A phenylalanine on a helix of Helicobacter phosphoribosylglycinamide formyltransferase marked the site for this nanobody, amid other hydrophobic side chains bordered by charged ones. All structures and outcomes here came from computation, not from experiment.

Target: MRSIKLFVLFSGNGSNLENLYQTLEGKEVVKENGEHVKIEFIGALSNNPNAYGITRCHHLGIPVITLSHKDYENREEYDRALLKALFFYEPDFVVLCGFMRILTPLFLKVYRCINIHPSFLPYHKGAQGIKDSFEDEKVDFGGVSIHYVNEELDSGEIIMQEKLSKILFKDFSSFQRAIHELEYKLYPQAILRVVREEI

Starting nanobody: QVQLQESGGGLVQPGGSLRLSCAASGSITDNTMVGWYRQAPGKQREPVAISINEGLPFYAEPVKGRFTISRDNAQNKVYLQMNSLKPEDTAVYYCWLRKMQSINNSWGQGTQVTVSS

The predicted pose of the binder on its target:
């Protein structure tokens, strides 16, 4: 049975990385063409040596690399090193789990990358998607969007997304928790969709 | 489906050199990754050298400094110059091709390289 090899990029806590691994690792999927494949998390990389997600990888048994962006003069030099690091893992897809660096066209032309963003795109792009969604008086929803990555921030093709009504939540803390719960539901479903629809 | 045909393998003494060639039936472009893998008896196939595009080669550590990958996109050819060959380089060498963002690999039939006195 052929494996679909996933490689994870992250910068921080790694909660989506852990959720994806626990939900999908070793899962058999029947593709739309009838092929039986197995999902395999072959490795992960953090640009931040202090990221808690590294500890999660060790506990889960996922091979993890640290590649600090501070050792590189620009994004393209970093992405060349990133390509070199991933070369020996031979990933089929790259999955972003709170990866805080903008990937350049150098990297994106080689690997199809999947990202999760904690807003209902195209609303509330950027690093503060949850907060901006909560504080926006002109819309009554936030959400979660899973999308392919292109060179524009939070602008790639949508794979799956869902709105979350703000009327159900009285404070930011409960809204934020609900967004994270929606991420944990949707990200595995989106990855399964990508795997089923490939070819 | 791109078809790949290797040539240039053979028997060589330690310290010798070989040049492998690979002919592709389809176009090699700036969006085509090409490379060489090898498989020794009883071992798994492993990457040796990858050319992401003309300006971006990567090498496995055991061959770095001894092997040079090159490509001729206009002629749909890939090459591997192997210098300072060692007995541990003995393997079947496979040409490899994958279009960027694809998960589908194309493989050649393989060419035997044997390094022995």
């Amino acid at each position: 049975m052929r494996s679909i090899k996933l490689f994870v990029l992250f910068s921080g806590n790694g909660s989506n990385l852990e959720n994806l691994y626990q939900t999908l690792e070793g899962k058999e999927v029947v593709k739309e063409n009838g092929e039986h494949v197995k999902i395999e998390f072959i490795g992960a990389l953090s640009n931040n040596p202090n990221a808690y997600g590294i500890t999660r990888c060790h506990h889960l048994g996922i091979p993890v690399i640290t590649l600090s962006h501070k050792d590189y003069e620009n994004r393209e030099e970093y992405d060349r090193a990133l390509l070199k690091a991933l070369f020996f893992y031979e990933p089929d897809f790259v999955v972003l789990c709170g990866f805080m660096r903008i990937l350049t066209p150098l990297f994106l032309k080689v690997y199809r990358c999947i990202n999760i963003h904690p807003s209902f795109l195209p609303y509330h792009k950027g690093a503060q998607g949850i907060k901006d969604s909560f504080e926006d008086e002109k819309v009554d929803f936030g959400g979660v969007s899973i999308h392919y990555v292109n060179e524009e921030l939070d602008s790639g093709e949508i794979i799956m997304q869902e709105k979350l009504s703000k009327i159900l939540f009285k404070d930011f803390s409960s809204f934020q928790r609900a967004i994270h719960e929606l991420e944990y539901k949707l990200y595995p479903q989106a990855i399964l969709r990508v795997v089923r629809e490939e070819i | 489906q791109v078809q790949l045909q290797e040539s240039g393998g053979g028997l060589v003494q330690p310290g010798g050199s070989l040049r492998l060639s690979c002919a592709a039936s389809g176009s090699i472009t700036d969006n085509t990754m090409v490379g060489w893998y090898r498989q020794a008896p009883g071992k798994q196939r492993e990457p040796v050298a990858i050319s992401i595009n003309e300006g971006l080669p990567f090498y496995a550590e055991p061959v770095k400094g001894r092997f040079t990958i090159s490509r001729d996109n206009a002629q749909n050819k890939v090459y591997l110059q192997m210098n300072s060959l060692k007995p541990e380089d003995t393997a079947v060498y496979y040409c490899w091709l994958r279009k960027m963002q694809s998960i589908n690999n194309s493989w050649g039939q393989g060419t035997q390289v044997t390094v022995s006195s």

Numbering is sequential along each chain and follows no antibody scheme. At the start, that phenylalanine, target F87, lay against the binder's P47, I50 and F58, while CDR3 reached target residues 108–112 and D92.

## Candidate 1: I103N

Where I103N was made, predicted affinity was preserved. The CDR3 isoleucine had rested against target D92, F93 and E198. Asparagine instead hydrogen-bonded to E198, and the binder's D30 gained a backbone hydrogen bond to target K109. Polar contacts apparently offset the lost packing, and I103 was kept.

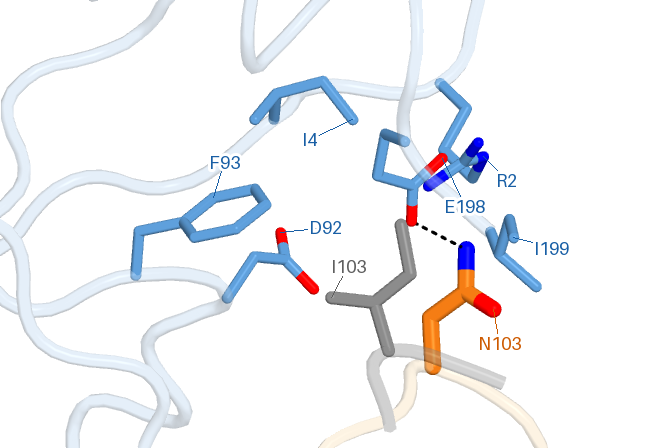
I103N near target D92, F93 and E198, with the old side chain gray, the new one orange and target residues blue. These views use one predicted model apiece and draw its polar contacts as dashes; the text counts only contacts that most of the models share.

## Candidate 2: Y59F

The Y59F variant was predicted to bind about as strongly as the best design so far. Either ring at this CDR2 position only grazed target F88, suggesting that the hydroxyl contributed little. Y59 stayed.

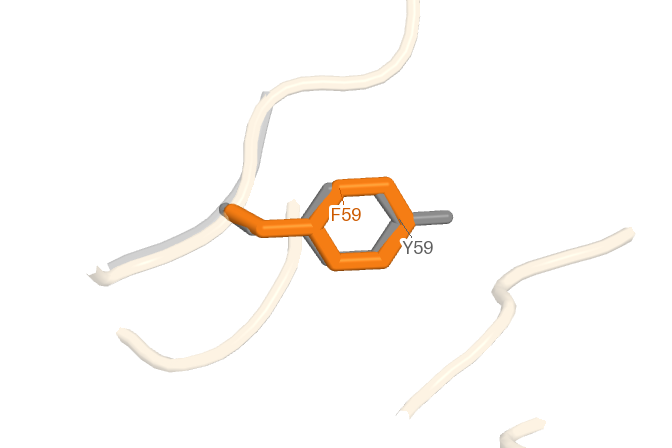
Y59F, with no target residue close enough to be drawn.

## Candidate 3: R98K

With R98K in place, modelled binding stayed level. Lysine kept the positive charge and reproduced the CDR3 arginine's salt bridge to target D92. Arginine was retained.

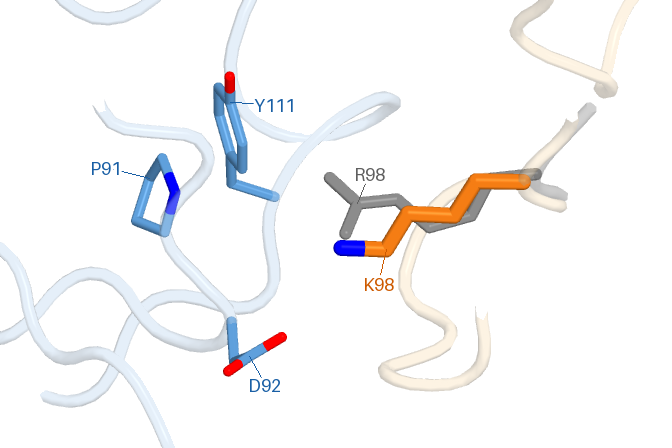
R98K near target P91, D92 and Y111.

## Candidate 4: R98P

The predicted effect of R98P on binding was a large reduction, and the nanobody could not be placed reliably. Proline cannot form the salt bridge to target D92, and its rigid backbone may also have distorted CDR3. It was dropped.

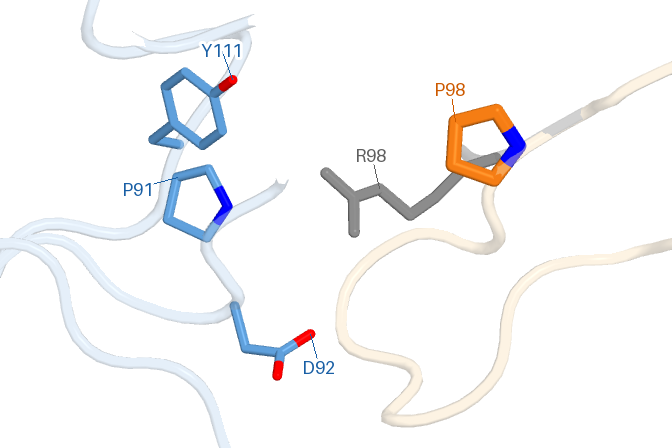
R98P overlaid on the earlier pose, near target P91, D92 and Y111.

## Candidate 5: R98Y

Carrying R98Y, the binder was greatly impaired in computed binding, again without a dependable pose, and was discarded. Tyrosine lacks both proline's backbone restriction and a positive charge. Set beside lysine, this suggested that a flexible, positive side chain suited the spot facing target D92.

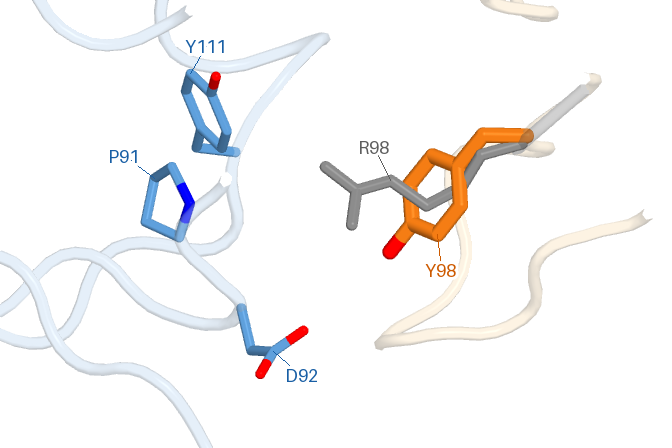
R98Y overlaid on the earlier pose, near target P91, D92 and Y111.

## Candidate 6: I50V and I52N

Where I50V and I52N were made together, predicted affinity fell sharply and no trustworthy complex emerged. In CDR2, I50 had lain against target F87 and I52 had brushed target V110. One substitution shortened a hydrophobic side chain and the other made one polar, but this candidate could not separate their effects. The pair was set aside.

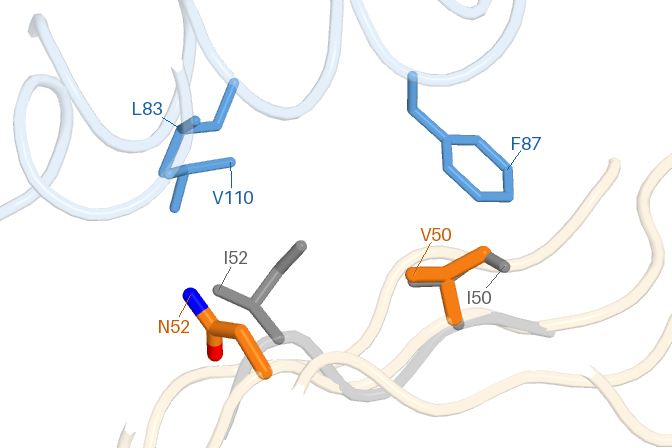
I50V and I52N overlaid on the earlier pose, near target L83, F87 and V110.

## Candidate 7: Q101F

The Q101F variant was predicted to bind far less strongly than the best design so far, and its placement was uncertain. The CDR3 glutamine had hydrogen-bonded to the backbone of target L108, paired backbone to backbone with V110 and leaned on R112. A phenyl ring cannot supply the side-chain hydrogen bond and may have crowded this stretch. Q101 stayed.

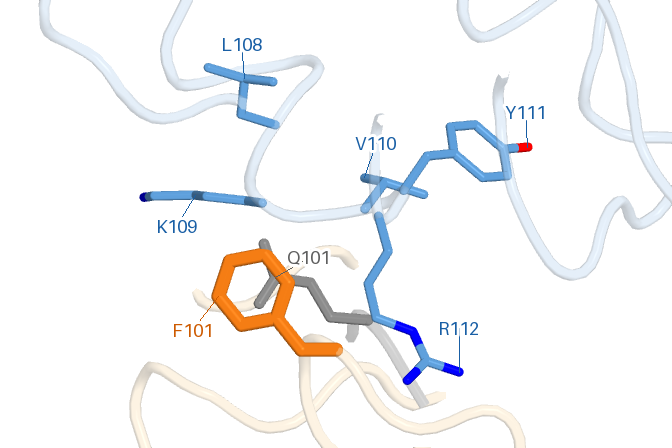
Q101F near target L108, K109, V110, Y111 and R112.

## Candidate 8: Q101L and N104L

With Q101L and N104L in CDR3, modelled binding fell. L101 only skimmed target residues 108–112, without glutamine's hydrogen bonds, and L104 lost asparagine's faint contact with target I199. The binder's I52 settled against target V110 as M100 left it. The missing hydrogen bonds were a plausible cause, though neither substitution was isolated. Neither was kept.

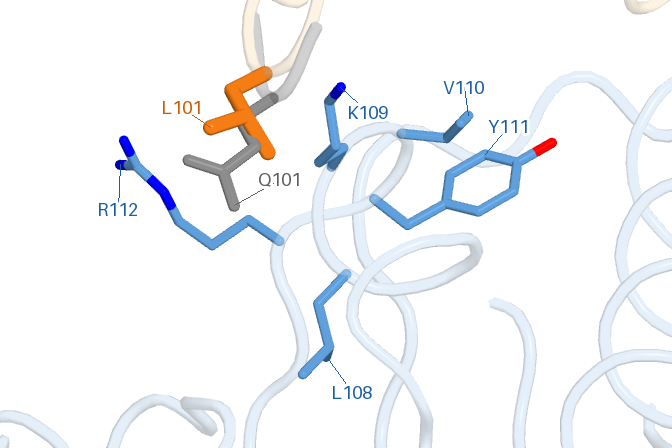
Q101L near target L108, K109, V110, Y111 and R112.

## Candidate 9: I50V

The predicted effect of I50V alone was an improvement, making this the best design so far. Valine still sat against target F87, while the binder's R98 gained a hydrogen bond to the backbone of target P91, and Q101 met target Y111. The shorter side chain may have let the nanobody seat more closely. This also implicated I52N, alone or in combination, in the loss seen with candidate 6.

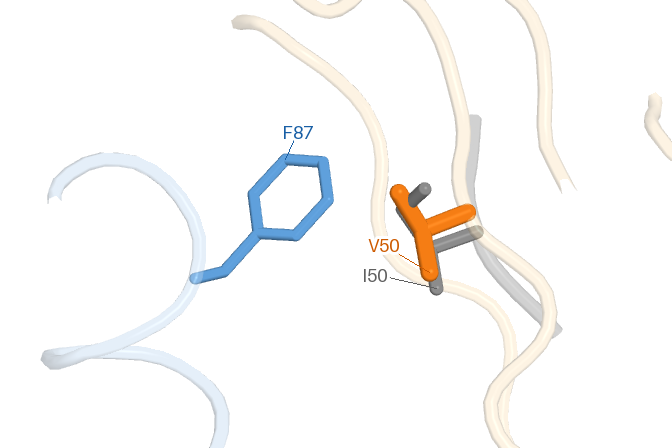
I50V beside target F87.

## Candidate 10: Q101F

Carrying Q101F on the V50 background, the binder was greatly impaired in predicted binding. The ring lay against target L108 and K109, but glutamine's hydrogen bonds were gone. The binder's R98 also lost target P91 and D92, and M100 lost V110. A new contact between binder L56 and target L106 evidently did not compensate, and the substitution was dropped.

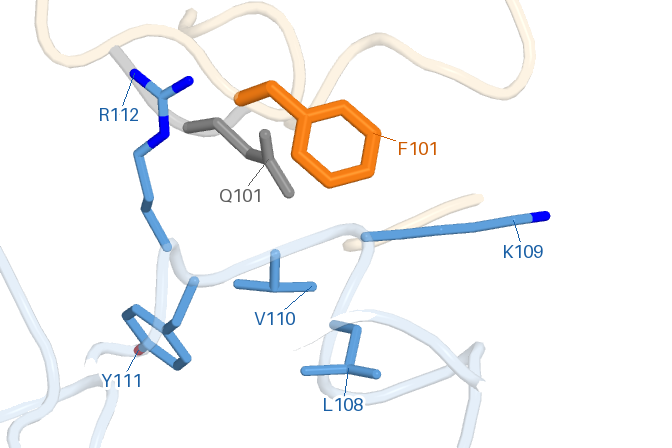
Q101F in the V50 design, near target L108, K109, V110, Y111 and R112.

## Candidate 11: M100L and Q101G

Where M100L and Q101G were made, predicted affinity climbed, and both were carried forward. The pose shifted. Methionine had covered target K109 and V110, whereas leucine covered L106 and K109. Glycine gave up glutamine's contacts for a backbone-to-backbone hydrogen bond with target K109.

The binder's I52 gained target L106, F58 gained F88, and P47 replaced Y37 against E90. Binder R98 released target P91 and D92, so the salt bridge was dispensable in this pose. Glycine's flexibility may have let CDR3 settle toward the hydrophobic patch, but the gain belonged to the pair.

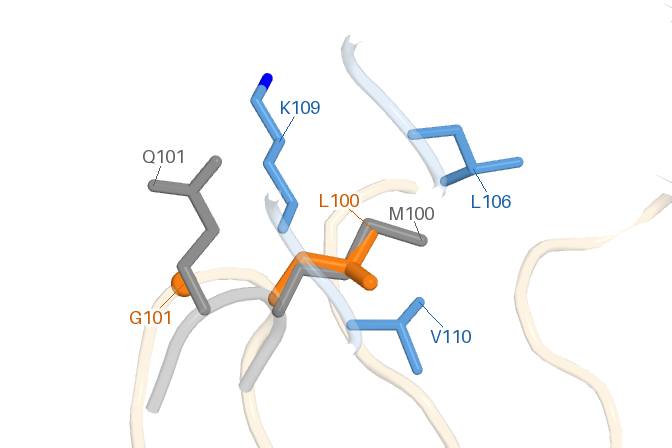
M100L and Q101G near target L106, K109 and V110, with the old binder overlaid on the new pose.

## Candidate 12: W96D

The W96D variant was predicted to bind far less strongly than the best design so far, with no reliable placement. The tryptophan, at the base of CDR3, had been pressed against target F87. Aspartate probably cost that broad nonpolar contact and put a charge beside the ring. W96 was retained.

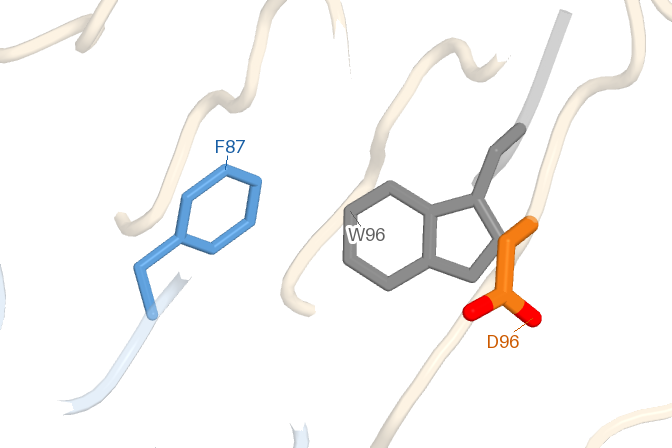
W96D beside target F87.

## Candidate 13: Y59N

With Y59N in place, modelled binding rose, giving a new best design so far. Asparagine, like tyrosine, made only glancing contact with target F88, so direct contacts did not explain the gain. The binder's framework K64 no longer sat close to target K84, which may have eased repulsion between the positive charges.

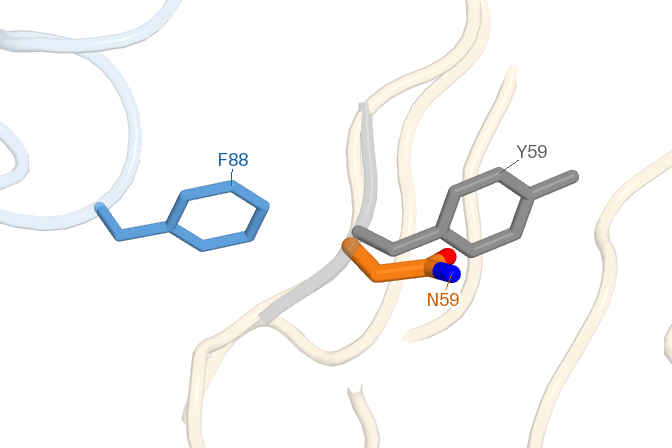
Y59N near target F88.

## Candidate 14: L100H and G101F

The predicted effect of L100H with G101F was a large reduction in binding, and neither was kept. H100 hydrogen-bonded to the backbone of target K109 and touched V110, but left L106. F101 spread over target L108, K109, Y111 and R112, without glycine's backbone hydrogen bond.

Binder Y37 gained a hydrogen bond to target E90 as P47 lost contact there. Binder I52 lost target L106, and R98 lost a hydrogen bond it had by then formed to the target V110 backbone. The result resembled the earlier F101 candidates, although histidine may have contributed.

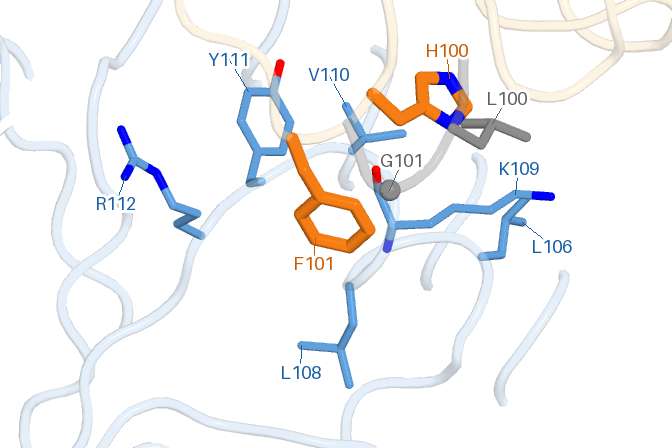
L100H and G101F near target L106, L108, K109, V110, Y111 and R112.

## Candidate 15: M33R

Carrying M33R, the binder was severely impaired in computed binding and had no convincing pose. The CDR1 methionine had rested on target V110. Arginine presumably brought a charge onto that nonpolar surface, near the like-charged target K109. M33 stayed.

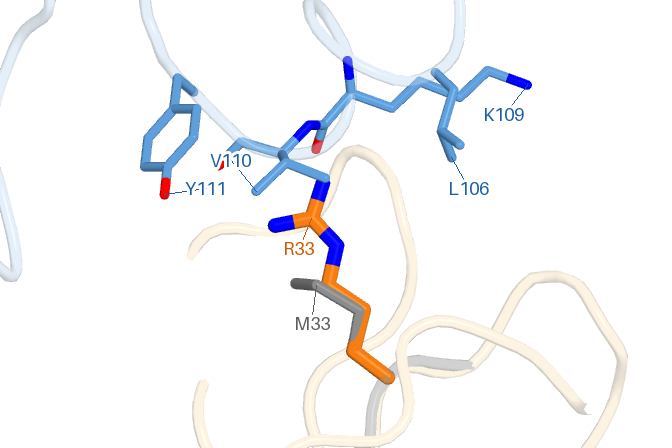
M33R overlaid on the earlier pose, near target L106, K109, V110 and Y111.

## Candidate 16: L100M

Where L100M was made, predicted affinity slipped, so leucine was kept. Methionine reached the same target residues, L106 and K109, but the binder's R98 lost its hydrogen bond to the target V110 backbone. The branched, less flexible leucine may have held CDR3 in better register. This supported leucine's own contribution in the G101 background.

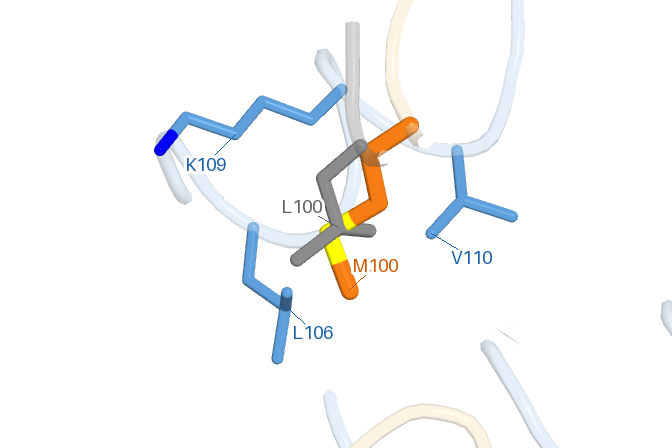
L100M near target L106, K109 and V110.

## What the target wanted

The best design overall was candidate 13, carrying I50V, Y59N, M100L and Q101G. It was predicted to bind far better than the start, with a confidently modelled interface.

Final nanobody: QVQLQESGGGLVQPGGSLRLSCAASGSITDNTMVGWYRQAPGKQREPVAVSINEGLPFNAEPVKGRFTISRDNAQNKVYLQMNSLKPEDTAVYYCWLRKLGSINNSWGQGTQVTVSS

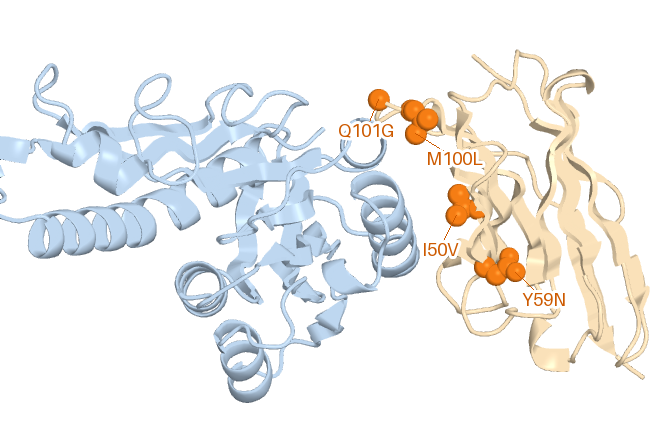
The whole final complex, with the target pale blue, the binder pale orange and side chains that differ from the start as orange spheres.

The predictions favored nonpolar cover for the target's helical patch. Binder V50, I52 and W96 surrounded target F87, and P47, F58 and A60 met F88. Binder F58 also reached target L83 and K84, L56 lay on R80, I52 and L100 shared L106, and M33 covered V110. Valine was preferred to isoleucine at binder position 50, leucine to methionine at 100, and asparagine to an aromatic ring at the peripheral position 59.

In CDR3, the models favored hydrogen bonds to the target backbone, from G101 to K109 and from R98 to V110, with I103 resting on target R112 and I199. Position 98 suited a long, positive side chain, though alternatives were tried only in the earlier pose.

The predictions argued against aspartate at binder position 96, arginine at 33, proline or tyrosine at 98, bulky hydrophobic residues at 101 and, less certainly, asparagine at 52.